# A minibinder for the bacterial molybdopterin synthase sulfur carrier subunit

Target sequence: MGPAPTITIHVPGPLRTYCAGAAQLSISAHTVRAALEDLEWSQSALYRNVCDETGTLRRHLNVFVNADNVRDLDGIDTTLTPGDVLTILPAVSGG

Starting binder: SEIEEEIKYYLQNIESILELAIEIIEEGGDDETSQRLLEIYLEAVRKQLAKVIEDIEELEEEEEEEQ

A model of the two together, with the target as the first chain:
Amino acid sequence: MGPAPTITIHVPGPLRTYCAGAAQLSISAHTVRAALEDLEWSQSALYRNVCDETGTLRRHLNVFVNADNVRDLDGIDTTLTPGDVLTILPAVSGG
Amino acid sequence: SEIEEEIKYYLQNIESILELAIEIIEEGGDDETSQRLLEIYLEAVRKQLAKVIEDIEELEEEEEEEQ
Repeated sequence: MGPAPTITIHVPGPLRTYCAGAAQLSISAHTVRAALEDLEWSQSALYRNVCDETGTLRRHLNVFVNADNVRDLDGIDTTLTPGDVLTILPAVSGG
Repeated sequence: SEIEEEIKYYLQNIESILELAIEIIEEGGDDETSQRLLEIYLEAVRKQLAKVIEDIEELEEEEEEEQ
């Protein structure tokens, strides 16, 4: 397996408090799962607000790889490509 | 119905994506990175909307079959 691609995670405003105000994080990971595992150690506060204790995305959050919802791809095992943007999409309660 | 719940899900995603896009614009929105994100999010909205349209067509077919 080649080197892990460098990708960007776009953090929505409400979650930025958990990663020192950063709007974007740069990490190297082969899959969405690996990217989230990287966050578990590198940005643990953000991770705890994105994933539950089993490592599953919290049910009111979605993750997009570029313009695609991972639910329409391979889910958490979706493969990443250099320059991909991972977006953490918060649920909009009440509209 | 399950189809109606899917439609609601996709519409909620569209709303959330548009809020992210608005956030980018409000934060200054002029640089190359912001422009790329806005393009990505508009395409994401297009894709979610296509799923809504697909589901509406499916719902209409079910209503015709029940008559």

The 67-residue binder lays two helices across the sulfur carrier's strands. There the target offers a largely hydrophobic patch of Phe64, Val85, Thr87 and Leu89, bordered by His10 and the charged Arg16, Asp68, Arg71 and Asp72.

However plausible, all structures and binding effects here are computed, not measured. Each mutant is made from, and compared with, the reference: the best binder so far.

## Asparagine in place of Tyr9, glycine in place of Ser16, phenylalanine in place of Tyr41

Is this mutant a gain, a loss or neutral for binding?

A predicted gain, and it becomes the reference. Asn9 gives up tyrosine's contacts with target Asn62, Asn69 and Arg71, and Gly16 loses a hydrogen bond to the target backbone. Phe41 still rests against target His10 and Thr87, without the hydroxyl's hydrogen bonds. Although binder Asn13 newly meets target Phe64, these contacts hardly explain the gain.

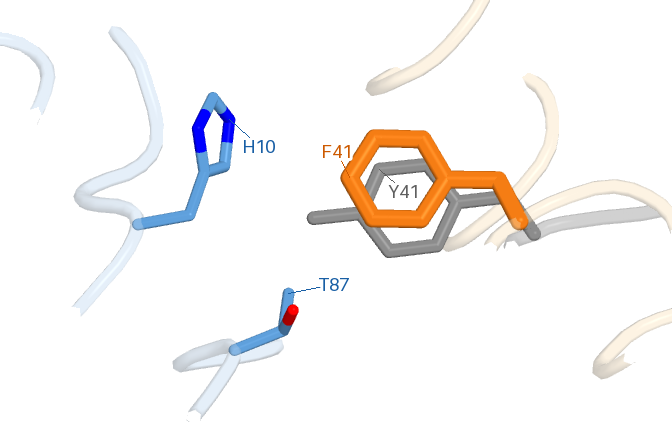
Phenylalanine (orange) in place of Tyr41 (gray), with target His10 and Thr87 (blue). Only one of the repeated predictions is pictured each time, with dashes for its possible hydrogen bonds; only those that persist from model to model count as bonds in the text.

## Arginine in place of Tyr10

Is this mutant predicted to be the better binder?

Yes, and it is carried forward. Tyrosine had no lasting contact, whereas the long, positive arginine forms a salt bridge with target Asp72. Binder Gln48 and Lys51 also engage that aspartate, and binder Asn13 moves its hydrogen bond from target Asn62 to Asn69. The charge pair probably anchors this edge.

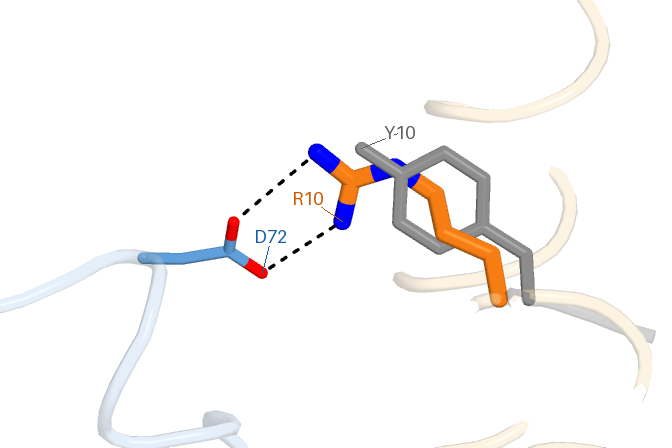
Arginine in place of Tyr10, with target Asp72.

## Leucine in place of Asn9, valine in place of Glu15, aspartate in place of Glu23

Is this mutant worth synthesizing for tighter binding?

Probably not; predicted binding looks unchanged, so the reference stays. Positions 9 and 15 had little contact to lose. The shorter Asp23 no longer reaches target Gly13 or Arg16, a loss perhaps offset by a new salt bridge from binder Glu6 to target Arg71.

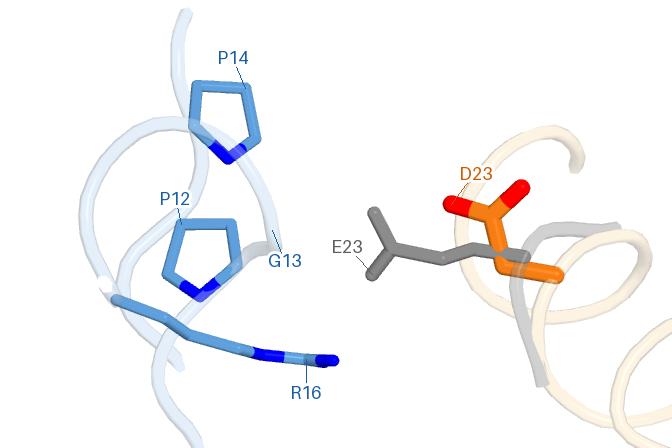
Aspartate in place of Glu23, with target Pro12, Gly13, Pro14 and Arg16.

## Leucine in place of Phe41, alanine in place of Glu43, phenylalanine in place of Gln48

Can I order this mutant without worrying about losing binding?

No, predicted binding drops sharply. In the reference, Phe41 lies against target His10 and Thr87, Glu43 against target Ala67, and Gln48 against target Phe64 and Asp72. The mutant cannot be placed reliably on the target, so its contacts are unknown and no single mutation can be blamed.

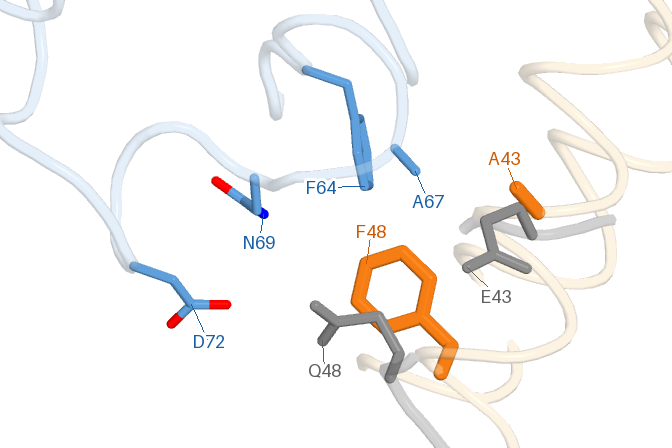
Phenylalanine in place of Gln48 and alanine in place of Glu43, with target Phe64, Ala67, Asn69 and Asp72.

## Glutamate in place of Asn9, glycine in place of Ala44, threonine in place of Lys51

How do these mutations affect affinity?

Predicted affinity decreases. Ala44's methyl group sat against target Phe64 and Ala67; glycine only grazes the latter and may also loosen the helix. Thr51 loses touch with target Asp72, and Glu9 finds no partner. Any of these could contribute.

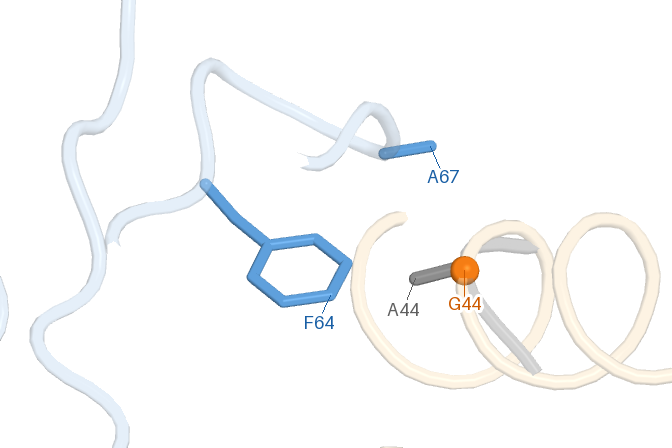
Glycine in place of Ala44, with target Phe64 and Ala67.

## Isoleucine in place of both Leu20 and Glu23, arginine in place of Lys51

For binding, is this a gain, a loss or neutral?

A large predicted loss. Ile20 leaves target Pro12 and Leu89 for His10. Ile23 cannot replace glutamate's polar bonds, and binder Glu27 also lets go, leaving target Arg16 without either acidic partner. Arg51's new salt bridge to target Asp72 apparently cannot compensate.

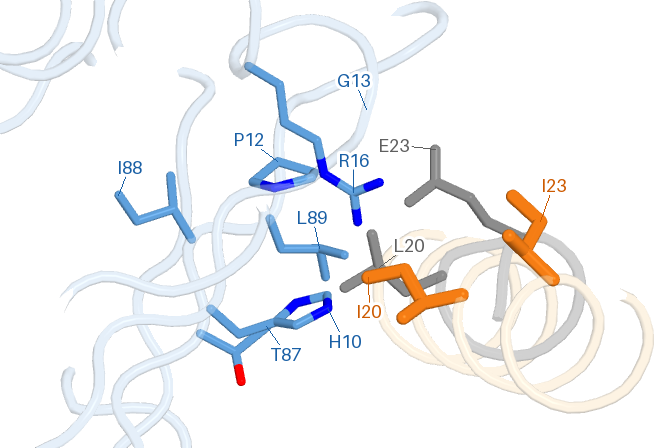
Isoleucine in place of Leu20 and Glu23, with target residues including His10, Pro12, Arg16 and Leu89.

## Glutamine in place of Glu15

Is this mutant predicted to bind better?

No, it is predicted comparable and is not kept. Both side chains merely brush target Val92, so the charge here seems to matter little.

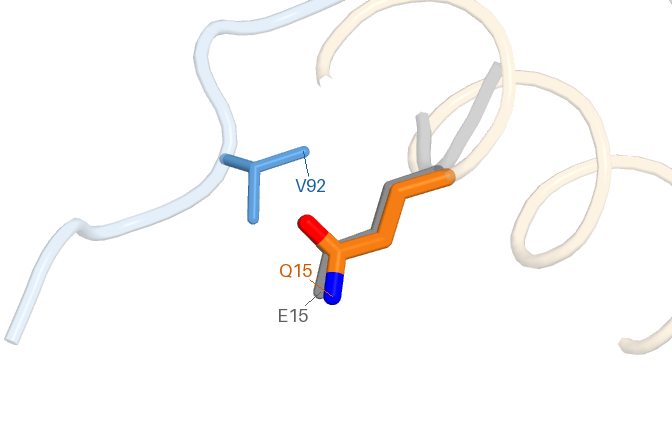
Glutamine in place of Glu15, with target Val92.

## Valine in place of Ile40, isoleucine in place of Glu43, leucine in place of Ala44

If my goal is tighter binding, is this mutant worth making?

No, it is expected to bind far worse. All three positions keep their target partners, but elsewhere binder Arg10, Asn13 and Ile17 lose target Asp72, Asn69 and Phe64, respectively, while other contacts form. The bulkier Leu44 may wedge the binder out of position, though it is not tested alone.

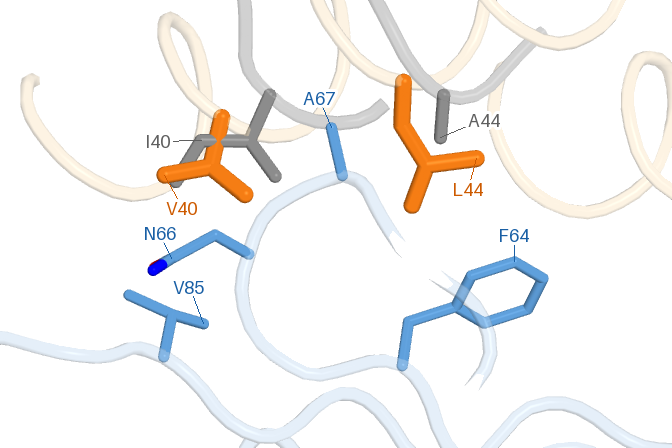
Valine in place of Ile40 and leucine in place of Ala44, with target Phe64, Asn66, Ala67 and Val85.

## Leucine in place of Glu23, threonine in place of Ile24, phenylalanine in place of Leu37

Can I order this one and expect to keep binding?

No, modelled binding drops. Leu23 forfeits the hydrogen bond to target Gly13 and the salt bridge to Arg16. Thr24, like isoleucine, scarcely reaches target His10. Phe37 extends leucine's contact with target His10 to Thr8, Gln24 and Val85, so touching more residues does not ensure a better design.

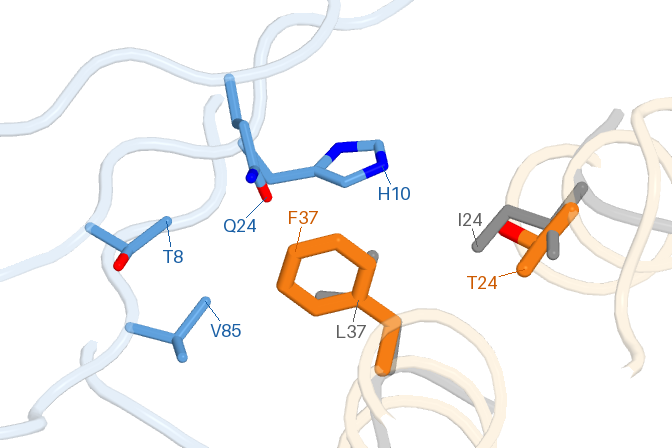
Phenylalanine in place of Leu37 and threonine in place of Ile24, with target Thr8, His10, Gln24 and Val85.

## Asparagine in place of both Arg10 and Arg36, arginine in place of Lys47

What happens to affinity?

Computed affinity falls steeply. Asn10 loses the salt bridge to target Asp72, and binder Gln48 loses its hydrogen bond there. Asn36 falls short of target Gly83's backbone. Arg47 preserves lysine's contacts with target Ala67 and Asp68, making the two shortened side chains the likelier causes.

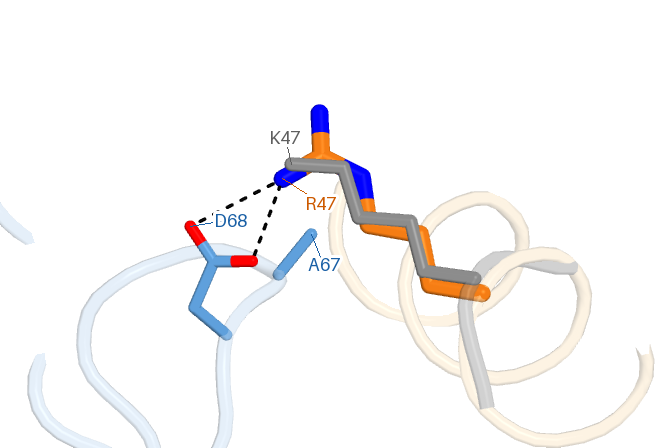
Arginine in place of Lys47, with target Ala67 and Asp68.

## Lysine in place of Glu23, glutamine in place of Glu27, valine in place of Ile40

Does this mutant count as a gain, a loss or neutral?

A predicted loss, and a large one. Both salt bridges to target Arg16 vanish, along with the hydrogen bond to target Gly13, and the positive Lys23 may repel the arginine. The smaller Val40 keeps target Asn66 but loses Val85.

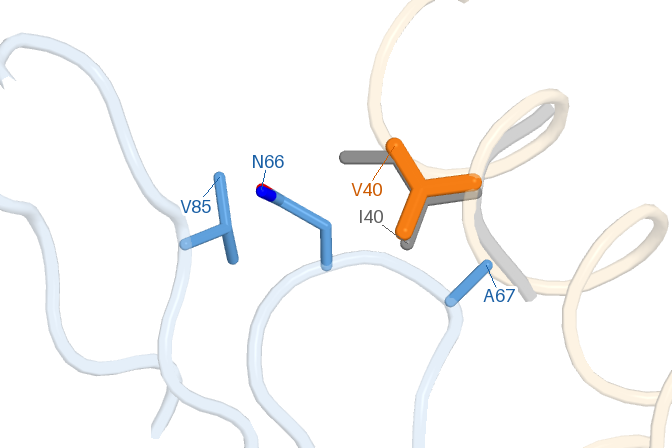
Valine in place of Ile40, with target Asn66, Ala67 and Val85.

## Tyrosine in place of Arg10, asparagine in place of Leu37, leucine in place of Lys47

Is this mutant predicted to beat the reference?

No, it is predicted worse. Uncharged Tyr10 and Leu47 cannot keep the salt bridges to target Asp72 and Asp68, and Asn37 only skims target His10. The binder shifts, taking its Leu20 off target Pro12 and Leu89; new polar contacts elsewhere seem insufficient to compensate.

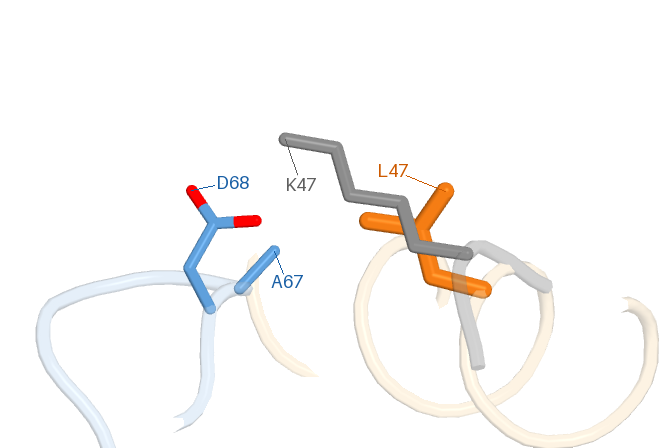
Leucine in place of Lys47, with target Ala67 and Asp68.

## Phenylalanine in place of Lys51

Is this mutant worth synthesizing to tighten binding?

Probably not; modelled binding is about the same, and the reference stands. The ring leans on target Asp72 as lysine did, suggesting that this position needs no positive charge.

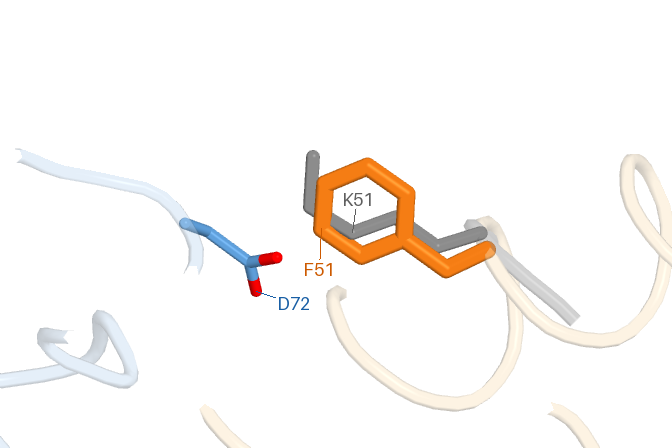
Phenylalanine in place of Lys51, with target Asp72.

## Tyrosine in place of Asn9, asparagine in place of Glu19, phenylalanine in place of Lys51

Can I order this mutant without fear of weaker binding?

Yes, binding is predicted to improve, and this becomes the reference. Where Asn9 only grazed target Arg71, the restored tyrosine packs against target Asn62 and Arg71 and hydrogen-bonds to Asn62 and Asn69. Binder Glu6 also pairs with that arginine. Asn19 just brushes target Val92 and Phe51 alone was neutral, so Tyr9 is a plausible contributor, though its effect is not isolated.

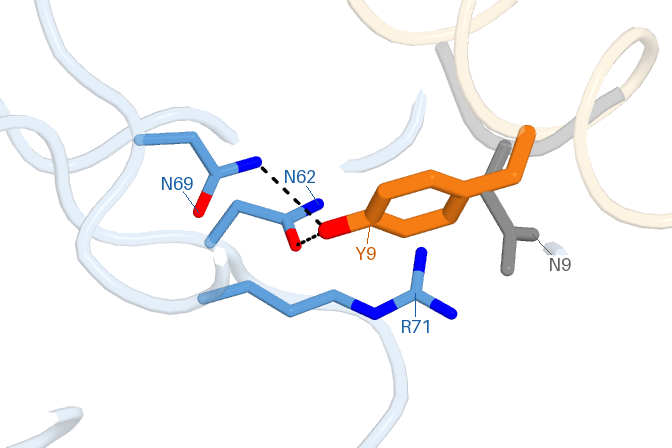
Tyrosine in place of Asn9, with target Asn62, Asn69 and Arg71.

## Histidine in place of Asn13

What is this mutation's effect on affinity?

Predicted affinity decreases greatly. Histidine hydrogen-bonds to target Asn62 and Asn69 but loses asparagine's contact with target Phe64. Binder Tyr9 loses its packing against target Asn62 and its bond to Asn69, and binder Glu6 releases target Arg71. The larger ring probably crowds a closely fitted polar network.

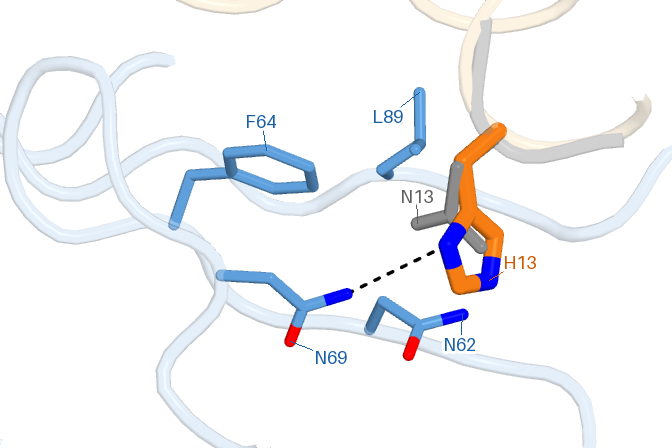
Histidine in place of Asn13, with target Asn62, Phe64, Asn69 and Leu89.

## Arginine in place of Lys8

Is this mutation a gain, a loss or neutral?

It is predicted neutral and is not kept. Lysine makes no sustained contact and arginine only grazes target Gly95, consistent with a peripheral position.

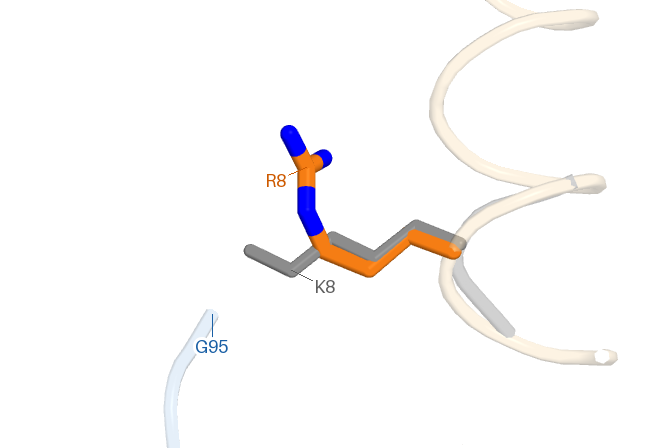
Arginine in place of Lys8, with target Gly95.

## What this target wants from a binder

The best design overall: SEIEEEIKYRLQNIEGILNLAIEIIEEGGDDETSQRLLEIFLEAVRKQLAFVIEDIEELEEEEEEEQ

It differs from the start by Arg10, Gly16, Asn19, Phe41 and Phe51, and is predicted to bind far better, with a confidently modelled interface.

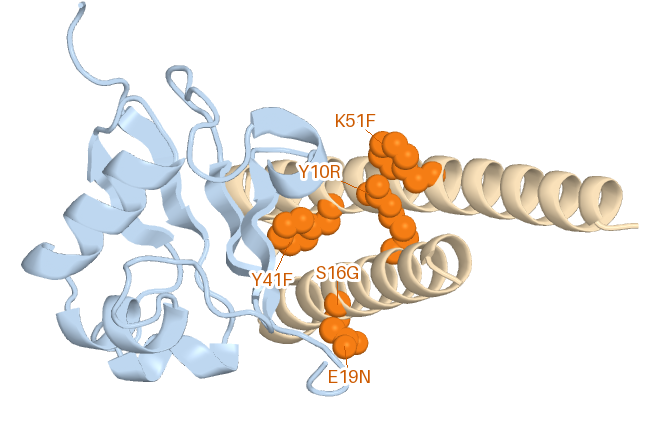
The final complex, with the target pale blue, the binder pale orange and side chains that differ from the start as orange spheres.

The predictions favor a closely fitted hydrophobic center: binder Ile17 and Leu20 over target Phe64, Leu89 and Pro12, binder Ile40 and Phe41 over target Val85, His10 and Thr87, and a small alanine at binder position 44. Beside it, they favor binder Tyr9 and the compact Asn13, both hydrogen-bonded to target Asn69.

Around the rim they favor long, complementary charged side chains: binder Arg10 for target Asp72, binder Lys47 for target Asp68, and binder Glu23 and Glu27 for target Arg16. Binder positions 8, 15 and 51 tolerate some variation.

The clearest evidence, from single mutations, favors arginine at 10 and warns against histidine at 13. Combined mutations suggest also avoiding glycine or leucine at 44, and never depriving target Arg16 of both acidic partners.